Mutating an antibody Fv against a Rha family transcriptional regulator

The target is a Rha family transcriptional regulator from Chengkuizengella sp. 2205SS18-9.

Target sequence: MNQLVYIENNRVVTDSLTVAEVFNKAHDKVLRDIKNQMGKLEEAEEQEFNIANFGVIDYKDSRGRSQEKILLTEEAFTLIAFS

Starting Fv, numbered sequentially along each chain: VH: QVQLVQSGAEVKKPGSSVKVSCKASGGIFSKYPVGWVRQAPGQGLEWVGSVLPVFGAANYARKFQGRVTITADKSSNIAYMELTSLRFEDTAVYYCARRGSVDEDDPEGGSPYRKTVWGQGTTVTVSS VL: QSALTQPPSASGSPGQSVTISCTGTYNDVEGSDYISWYQQHAGKVPKLMIFEDSKRPSGVPDRFSGSKSGNTASLTVSGLQAEDEADYYCSSFGSGDNLRVFGGGTKLTVL

The two are predicted to dock like this:
């Protein structure tokens, strides 16, 4: 069973790929929802939240191709989940 | 566009430490990894490591493991590379490099993952 | 030496085409979509010429092209010009450790 959250540098985080797997959603849709929420935060002038709670990294998919995913703090995930 | 400006040249003795800074402007710094690459005189490019500033998560090339610490201050948009126990062979130009910003309007573009912006380089000379 | 092998030098006359090879393992080359090529003039910072195996950033002339076949990536410079004289490095997004690897570099001389 996949865990939703894990520890990264002493912080509880999740990522867009893990969210997609746990909630049985297409990863592209999860990415789109996260990016939409980040855009709303920018429009509301909440860039301190954006700066502190989202990270973009690469991962290797099962075919060895590099793809993008977004890391989220627990706070960011909560915001996405209730939006 | 993101621009990276590095701290000035350093002259150090063997056994000492150096800390190079890399300040980003023109974008949100914390979201994207900052990498460090060095080049010894007359030699090729060598990957040192990287950090994802938002979480402080760093990865180091095995050659430097135990001697390098790469950190970031996401609120000031500055990344740092500290190399300890300096040796003569650590004499090099040290570059910070950031993986590209998302730029989906670039007609020559492509994946934002792979456009790399480089700092101007910081010369570190280790001599007695 | 690096995990990616390049010839140490290459040369050509103006107007000719020169191809620089970059050979590695399956994980570093064939299985990776992240082969990049950098141009570096003496005393200057490296400049990205090719990314994602064959794509050019804005401002890079189309006479620079990249390709990949098996465990070998190639940079081809056609219509060679004097300003193309530089060092050229291939790079890959390293498998299994989120680290970038570089080739040893190729000094291109325009004759």
């Amino acid at each position: 069973m996949n865990q939703l959250v894990y520890i990264e540098n002493n912080r509880v985080v999740t990522d867009s790929l893990t969210v997609a797997e746990v909630f049985n959603k297409a990863h592209d849709k999860v990415l789109r929802d996260i990016k939409n929420q980040m855009g709303k935060l920018e429009e509301a002038e909440e860039q301190e939240f954006n700066i502190a709670n989202f990270g973009v990294i690469d991962y290797k998919d099962s075919r060895g191709r590099s793809q993008e995913k977004i890391l989220l703090t627990e706070e960011a995930f909560t915001l996405i989940a209730f939006s | 566009q993101v621009q990276l400006v590095q701290s000035g040249a350093e002259v150090k003795k063997p056994g000492s430490s150096v800390k190079v800074s890399c300040k980003a402007s023109g974008g949100i710094f914390s979201k994207y990894p900052v990498g460090w690459v060095r080049q010894a005189p007359g030699q090729g490019l060598e990957w040192v490591g990287s950090v994802l500033p938002v979480f402080g998560a760093a990865n180091y090339a095995r050659k430097f493991q135990g001697r390098v610490t790469i950190t970031a201050d996401k609120s000031s948009n500055i990344a740092y590379m500290e190399l300890t126990s300096l040796r003569f062979e650590d004499t090099a130009v040290y570059y910070c490099a950031r993986r590209g910003s998302v730029d989906e309007d670039d007609p020559e573009g492509g994946s934002p993952y792979r456009k790399t912006v480089w700092g101007q380089g910081t010369t570190v000379t280790v001599s007695s | 030496q690096s995990a990616l092998t390049q010839p140490p030098s290459a040369s050509g006359s103006p107007g000719q085409s020169v191809t620089i090879s970059c050979t590695g393992t399956y994980n570093d080359v064939e299985g990776s979509d992240y082969i990049s090529w950098y141009q570096q003039h003496a005393g200057k910072v490296p400049k990205l010429m090719i990314f994602e195996d064959s794509k050019r950033p804005s401002g890079v002339p189309d006479r620079f092209s990249g390709s990949k076949s098996g465990n070998t990536a190639s940079l081809t410079v056609s219509g060679l010009q004097a300003e193309d004289e530089a060092d050229y490095y291939c790079s890959s997004f390293g498998s299994g450790d989120n680290l970038r690897v570089f080739g040893g570099g190729t000094k291109l001389t325009v004759l």

Every structure and binding effect here is a computer prediction, not a measurement.

Trial 1. We begin with heavy Val54 to Ser, and the modelled interface deteriorates. The valine, in CDR-H2, rests against target Ala52 and Phe54, whereas the serine variant cannot be placed reliably. A smaller, polar side chain probably covers this nonpolar patch less well. The starting Fv remains our working design.

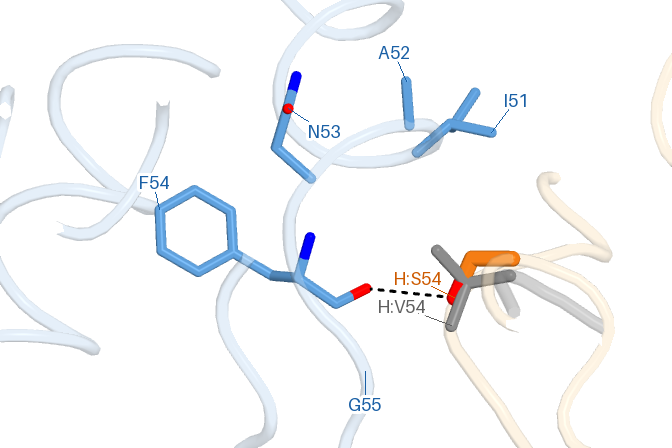
Heavy Val54 to Ser near target Ala52 and Phe54, with the old side chain gray, the new one orange and target residues blue. In every panel, a dashed line is a polar contact in that particular model; the description keeps to bonds found in a majority of the models.

Trial 2. Heavy Arg99 to Asn comes with light Gly31 to Leu, and the modelled interface deteriorates sharply. The arginine, in CDR-H3, forms a salt bridge with target Asp58, while the CDR-L1 glycine only grazes target Arg63, Gly64 and Arg65. No trustworthy pose emerges for the variant. Losing the charge pair is a plausible cause, though the leucine may contribute, and neither is kept.

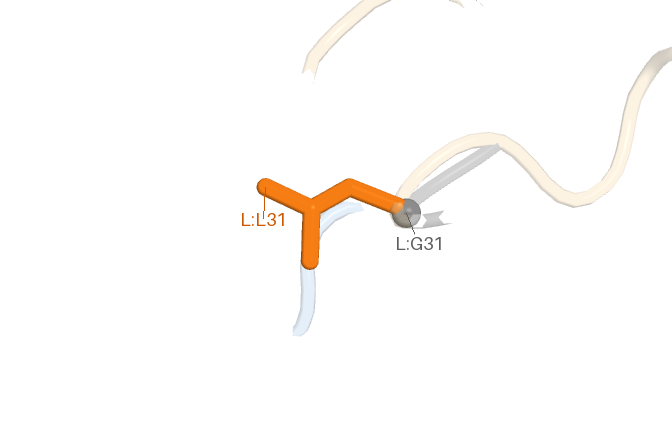
Light Gly31 to Leu, laid onto the earlier pose, with no target residue close enough to draw.

Trial 3. Now heavy Arg99 to Ile is tried alone. The modelled interface again deteriorates badly. Isoleucine cannot form the salt bridge to target Asp58, and the variant's placement is uncertain. Since both the polar and the hydrophobic replacement lack a positive charge, that charge probably matters here. The arginine stays.

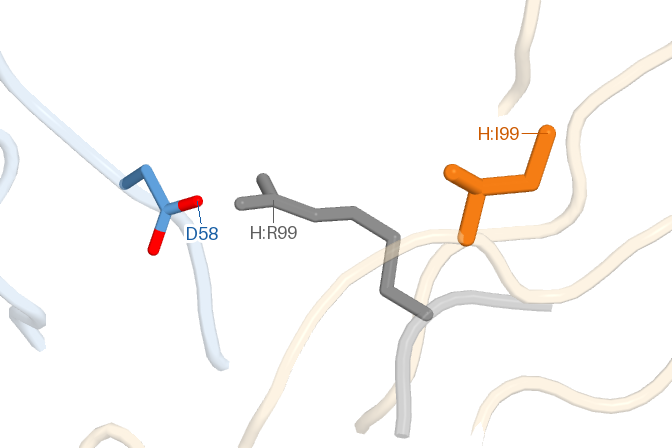
Heavy Arg99 to Ile, laid onto the earlier pose beside target Asp58.

Trial 4. With heavy Phe55 to Gln, the modelled interface deteriorates steeply. This CDR-H2 ring lies against target Arg11, Val13, Leu71 and Thr73, and the residue has a backbone hydrogen bond with target Asn9. Glutamine yields no dependable pose, presumably because a flexible amide is a poor substitute for a broad hydrophobic face. We keep the phenylalanine.

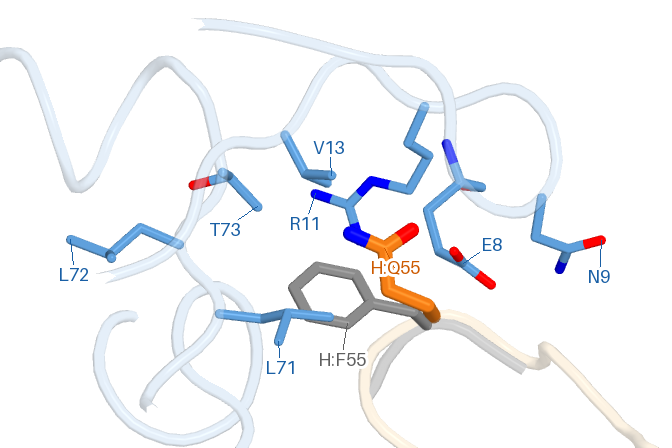
Heavy Phe55 to Gln, laid onto the earlier pose among target Arg11, Val13, Leu71 and Thr73.

Trial 5. This trial combines heavy Tyr32 to Arg, heavy Arg114 to Phe and light Asp33 to Val. The modelled interface deteriorates. In the working design, heavy Tyr32 touches target Val56, light Asp33 makes a salt bridge with target Arg65, and heavy Arg114 has no steady partner. The variant's contacts cannot be read with confidence, so lost packing and a lost charge pair both remain suspects. All three mutations are dropped.

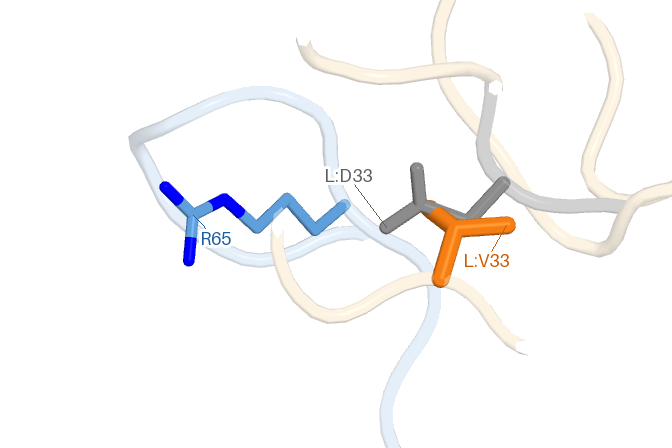
Light Asp33 to Val beside target Arg65.

Trial 6. When heavy Tyr32 to His, heavy Phe55 to Asp and light Gly31 to Asp are made together, the modelled interface deteriorates severely. They alter the contact with target Val56, the ring against target Val13 and Leu71, and a glancing contact near target Arg65, and no convincing pose results. Trial 4 suggests that losing heavy Phe55 could be enough, but the effects are not separated here. The working design stands.

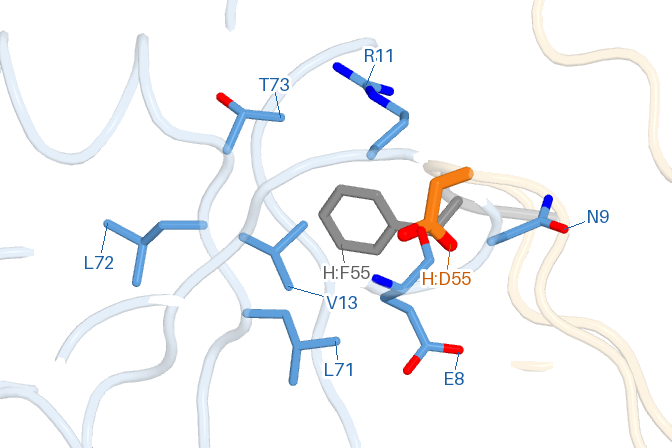
Heavy Phe55 to Asp, laid onto the earlier pose among target Arg11, Val13, Leu71 and Thr73.

Trial 7. Next is heavy Gly56 to Asp, and the modelled interface improves. Where the CDR-H2 glycine only brushes target Asn9, the aspartate residue makes a backbone hydrogen bond with it. Farther away, light Ser32 gains a backbone hydrogen bond with target Arg65, and light Asp33 meets target Ser66. The benefit may come from a better-seated loop, since the new charge finds no salt bridge. We carry this mutation forward.

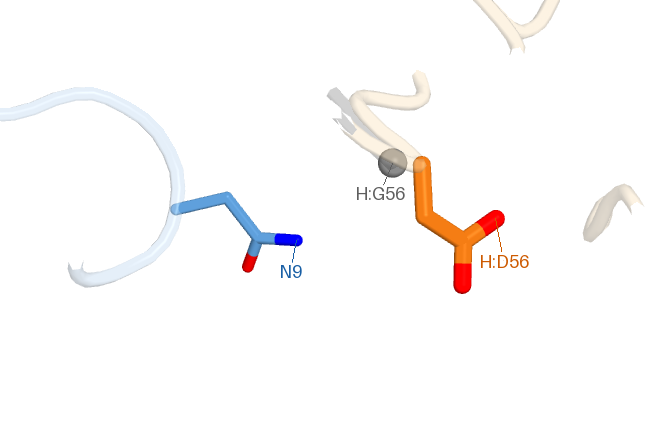
Heavy Gly56 to Asp beside target Asn9.

Trial 8. Heavy Lys31 to Asn is paired with heavy Phe55 to Asn, and the modelled interface deteriorates greatly. The CDR-H1 lysine lies along target Met38 and Val56, and its backbone bonds to that of Val56. The variant has no reliable placement. Once more a polar group replaces the ring against target Val13 and Leu71, which probably explains much of the loss. Neither mutation is retained.

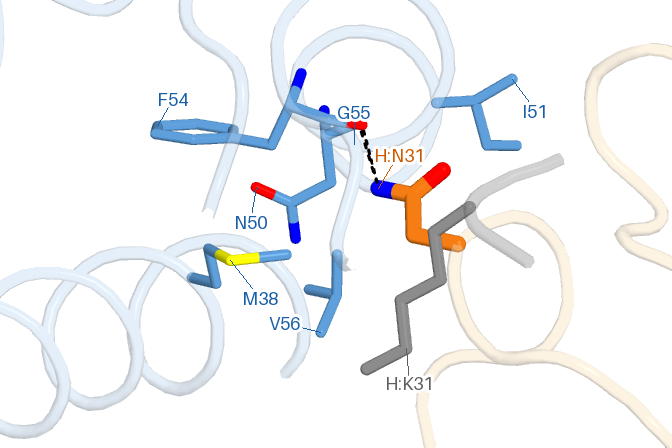
Heavy Lys31 to Asn near target Met38, Ile51, Phe54 and Val56.

Trial 9. Heavy Lys31 to Ile is paired with heavy Ala57 to Phe, and the modelled interface improves. The isoleucine preserves the backbone bond to target Val56 and nestles against target Ile51 and Phe54. The new CDR-H2 ring reaches target Glu8 and Leu71, where alanine hardly meets Glu8. Some neighbouring contacts go, including heavy Phe55 with target Val13, but the added hydrophobic packing seems to outweigh them. Both mutations enter the working design and share the credit.

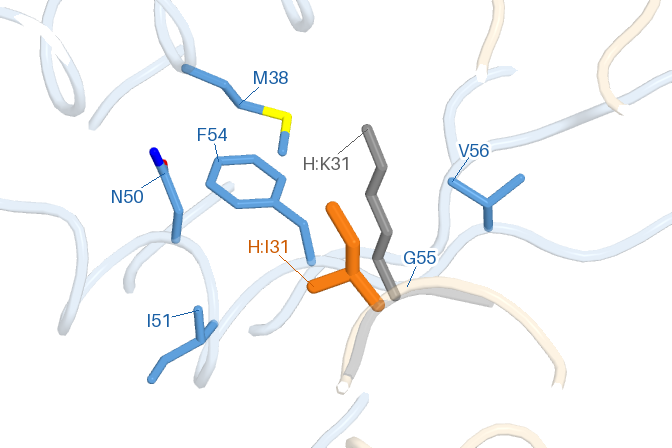
Heavy Lys31 to Ile near target Met38, Ile51, Phe54 and Val56.

Trial 10. With heavy Phe55 to His and light Tyr34 to Glu, the modelled interface deteriorates sharply. The phenylalanine currently touches target Arg11, Val12, Phe54, Leu71 and Thr73, and the tyrosine leans on target Arg65. The variant's pose is too doubtful to show whether glutamate pairs with that arginine. Histidine's smaller, more polar ring may suit its patch poorly, though the lost tyrosine could also matter. Both are discarded.

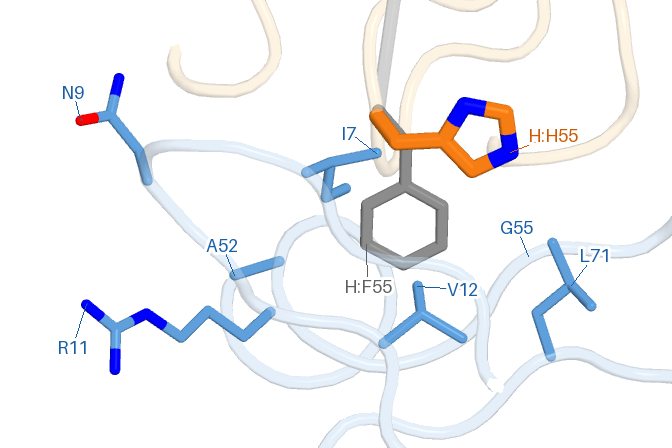
Heavy Phe55 to His near target Arg11, Val12 and Leu71.

Trial 11. The mutations are light Ser32 to Asp and light Phe93 to Leu, and together they improve the modelled interface. In CDR-L1, the aspartate turns a faint contact with target Arg65 into a salt bridge. In CDR-L3, leucine keeps the contact with target Ser66 and the backbone hydrogen bond with target Lys60, and adds packing along target Asp58, Tyr59 and Lys60. Heavy Arg99 also gains a salt bridge to target Glu68. Charge pairing and closer fit may both help, and both mutations go forward.

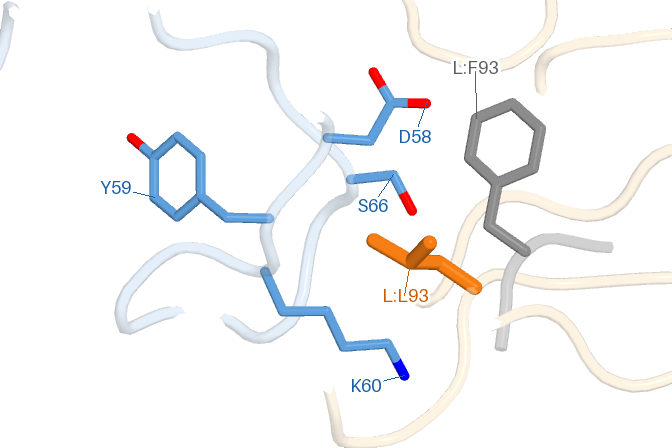
Light Phe93 to Leu beside target Asp58, Tyr59, Lys60 and Ser66.

Trial 12. Heavy Phe55 to Tyr is made alone, and the modelled interface deteriorates steeply. Tyrosine still touches target Val13 and Leu71, but gives up target Arg11, Phe54 and Thr73. Heavy Ile31 loses target Ile51, and CDR-H3 contacts with target Ser66 disappear, while light Asp53 gains a salt bridge to target Arg65. Even one added hydroxyl appears hard to accommodate, so phenylalanine stays.

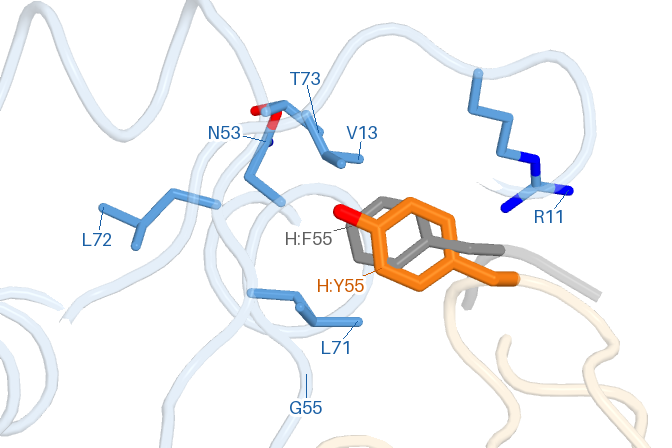
Heavy Phe55 to Tyr among target Arg11, Val13, Leu71 and Thr73.

Trial 13. Heavy Ala58 to Pro, heavy Arg114 to Tyr and heavy Thr116 to Met leave the modelled interface essentially unchanged. The proline just skims target Asn9, and heavy position 116 has no lasting contact before or after. Replacing the arginine removes a salt bridge with target Glu68, but also a like-charge encounter with target Lys35, so these effects may cancel. The working design stays as it is.

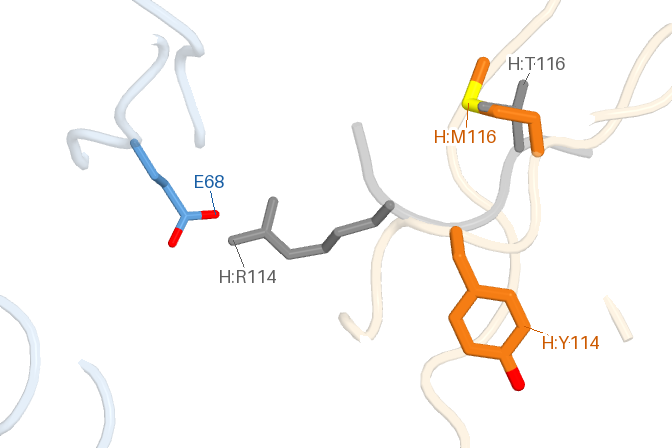
Heavy Arg114 to Tyr and heavy Thr116 to Met, with target Glu68.

Trial 14. Here heavy Asp56 to Gly, which reverses trial 7, joins heavy Tyr113 to Asp and heavy Arg114 to Tyr. The modelled interface improves. Heavy Asp56 has no steady contact by now, and none of the new residues has one, so heavy Tyr113's hydrogen bond to target Ser66 is lost along with both charge interactions of heavy Arg114. Elsewhere, heavy Ile31 gains target Met38 and Asn50, and heavy Arg99 gains target Val56. The local contacts do not explain the gain, which may be indirect. All three mutations are kept.

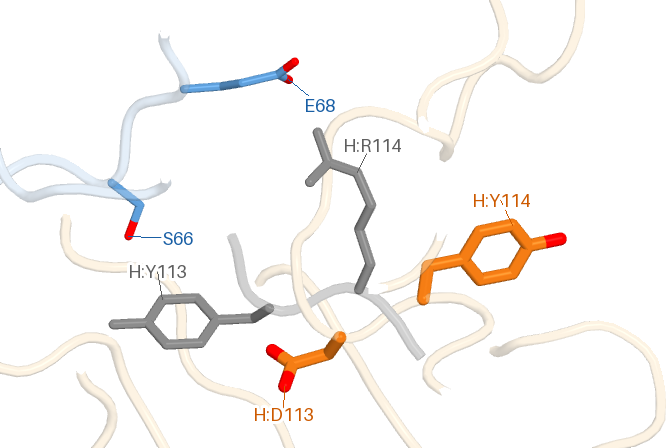
Heavy Tyr113 to Asp and heavy Arg114 to Tyr, with target Ser66 and Glu68.

Trial 15. Under heavy Ser30 to Phe, heavy Val102 to Glu and light Asn98 to Val, the modelled interface deteriorates severely. The serine's hydrogen bond to the backbone of target Ile51 gives way to a marginal touch. The glutamate loses valine's contact with target Lys35 and forms no salt bridge in return. Light Val98 retains neither asparagine's packing against target Ile57 nor its bonds to the backbone of target Asp58. Any of these losses could contribute, and the set is dropped.

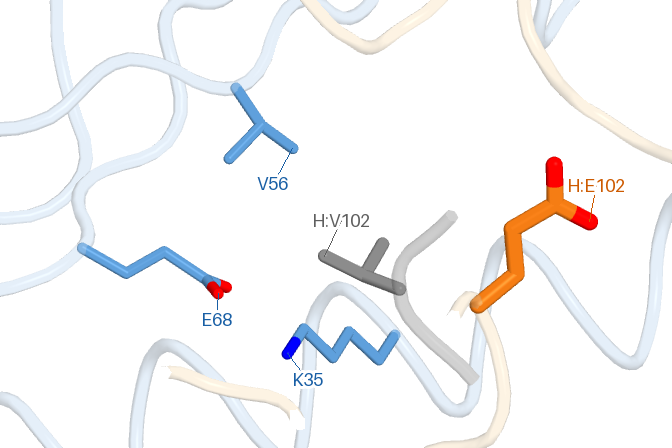
Heavy Val102 to Glu near target Lys35, Val56 and Glu68.

Trial 16. Heavy Phe55 to Tyr returns, with heavy Arg99 to Lys and light Leu93 to His, and the modelled interface deteriorates. This time tyrosine holds the same partners as phenylalanine. Lysine keeps the salt bridge to target Glu68 but loses target Asp58 and Val56, suggesting that charge alone cannot replace arginine's reach. Histidine touches only target Ser66, abandoning the stretch from Asp58 to Lys60. We cannot apportion the blame, and none is adopted.

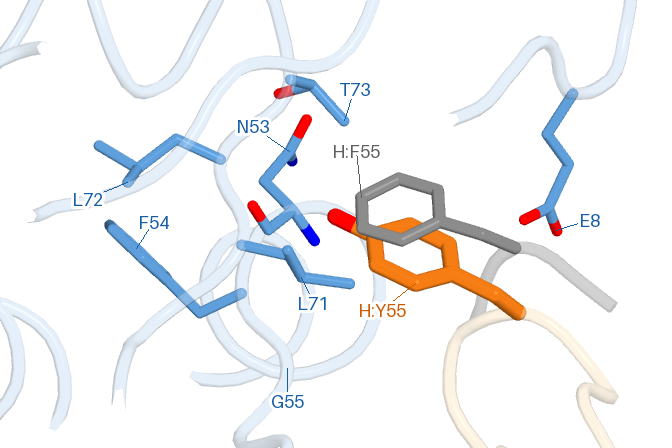
Heavy Phe55 to Tyr near target Phe54, Leu71 and Thr73.

Trial 17. Heavy Ser30 to Thr, heavy Leu52 to Phe and heavy Pro112 to Ile come together, and the modelled interface deteriorates badly. Threonine loses the hydrogen bond to target Ile51, phenylalanine meets target Ile57 instead of Gly55, and isoleucine extends beyond target Asp58 to Ser66 and Gln67. The whole pose shifts, with heavy Val54 leaving target Ala52 and heavy Phe55 leaving target Thr73. The added bulk may be unseating the Fv. The working design is retained.

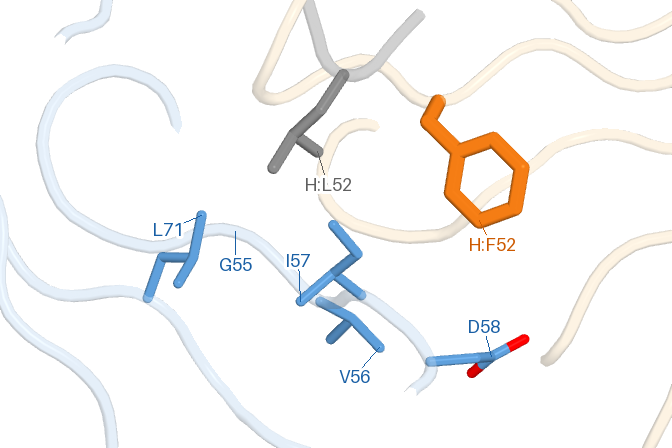
Heavy Leu52 to Phe near target Gly55, Val56 and Ile57.

Trial 18. With light Asp97 to Glu, the modelled interface holds about level. Both CDR-L3 residues touch target Ile57, and the longer glutamate adds a salt bridge to target Lys69. The cost of ordering and desolvating these flexible side chains may offset their attraction. The aspartate stays.

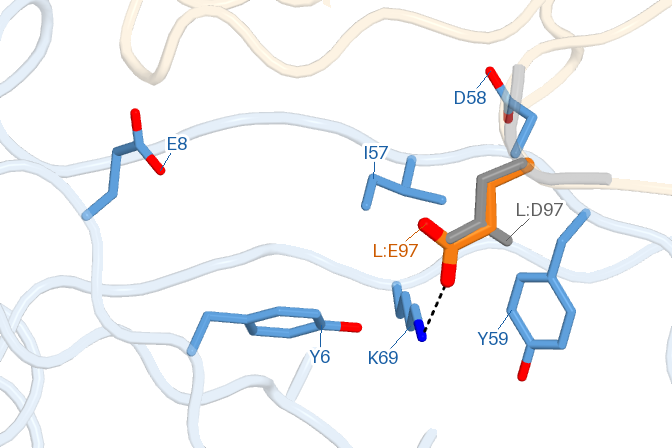
Light Asp97 to Glu near target Ile57 and Lys69.

The best design is the one from trial 14, whose modelled interface is confidently predicted and greatly improved over the start. It carries heavy Lys31 to Ile, Ala57 to Phe, Tyr113 to Asp and Arg114 to Tyr, with light Ser32 to Asp and Phe93 to Leu.

Final Fv: VH: QVQLVQSGAEVKKPGSSVKVSCKASGGIFSIYPVGWVRQAPGQGLEWVGSVLPVFGFANYARKFQGRVTITADKSSNIAYMELTSLRFEDTAVYYCARRGSVDEDDPEGGSPDYKTVWGQGTTVTVSS VL: QSALTQPPSASGSPGQSVTISCTGTYNDVEGDDYISWYQQHAGKVPKLMIFEDSKRPSGVPDRFSGSKSGNTASLTVSGLQAEDEADYYCSSLGSGDNLRVFGGGTKLTVL

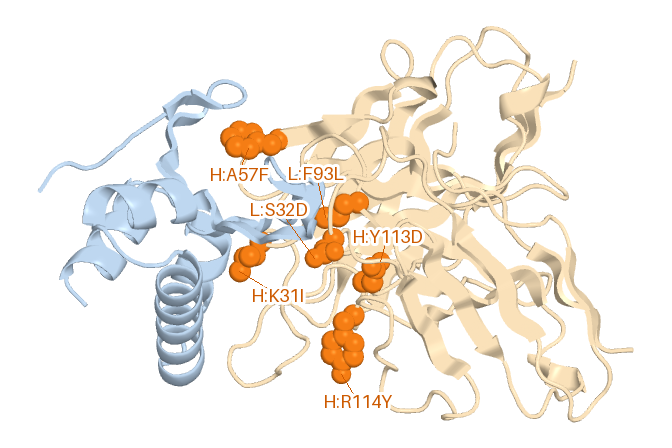
The final complex, with the target pale blue, the binder pale orange and side chains that differ from the start as orange spheres.

What does this target want from a binder? The predictions favor hydrophobic coverage by the heavy chain, above all Phe55 against target Val13, Leu71 and Thr73, with heavy Val54 against target Ala52. They also favor, as a pair, heavy Ile31 against target Met38, Ile51 and Phe54 and heavy Phe57 against target Leu71.

Beside that patch, they favor arginine at heavy 99, spanning target Asp58 and Glu68. In the light chain, the preferred combination is aspartates at 32 and 33, near target Arg65 and Lys60, with leucine at 93 along target Asp58 to Lys60. Small polar residues that bond to the target's backbone, heavy Ser30 and light Asn98, look worth preserving, though they are tested only alongside other mutations.

The predictions argue against polar replacements at heavy 54 and 55, even tyrosine at 55, against removing the charge at heavy 99 and, less certainly, against extra bulk at heavy 30, 52 and 112. They give no automatic reward for another salt bridge, and favor designs that keep the central packing and backbone hydrogen bonds in place.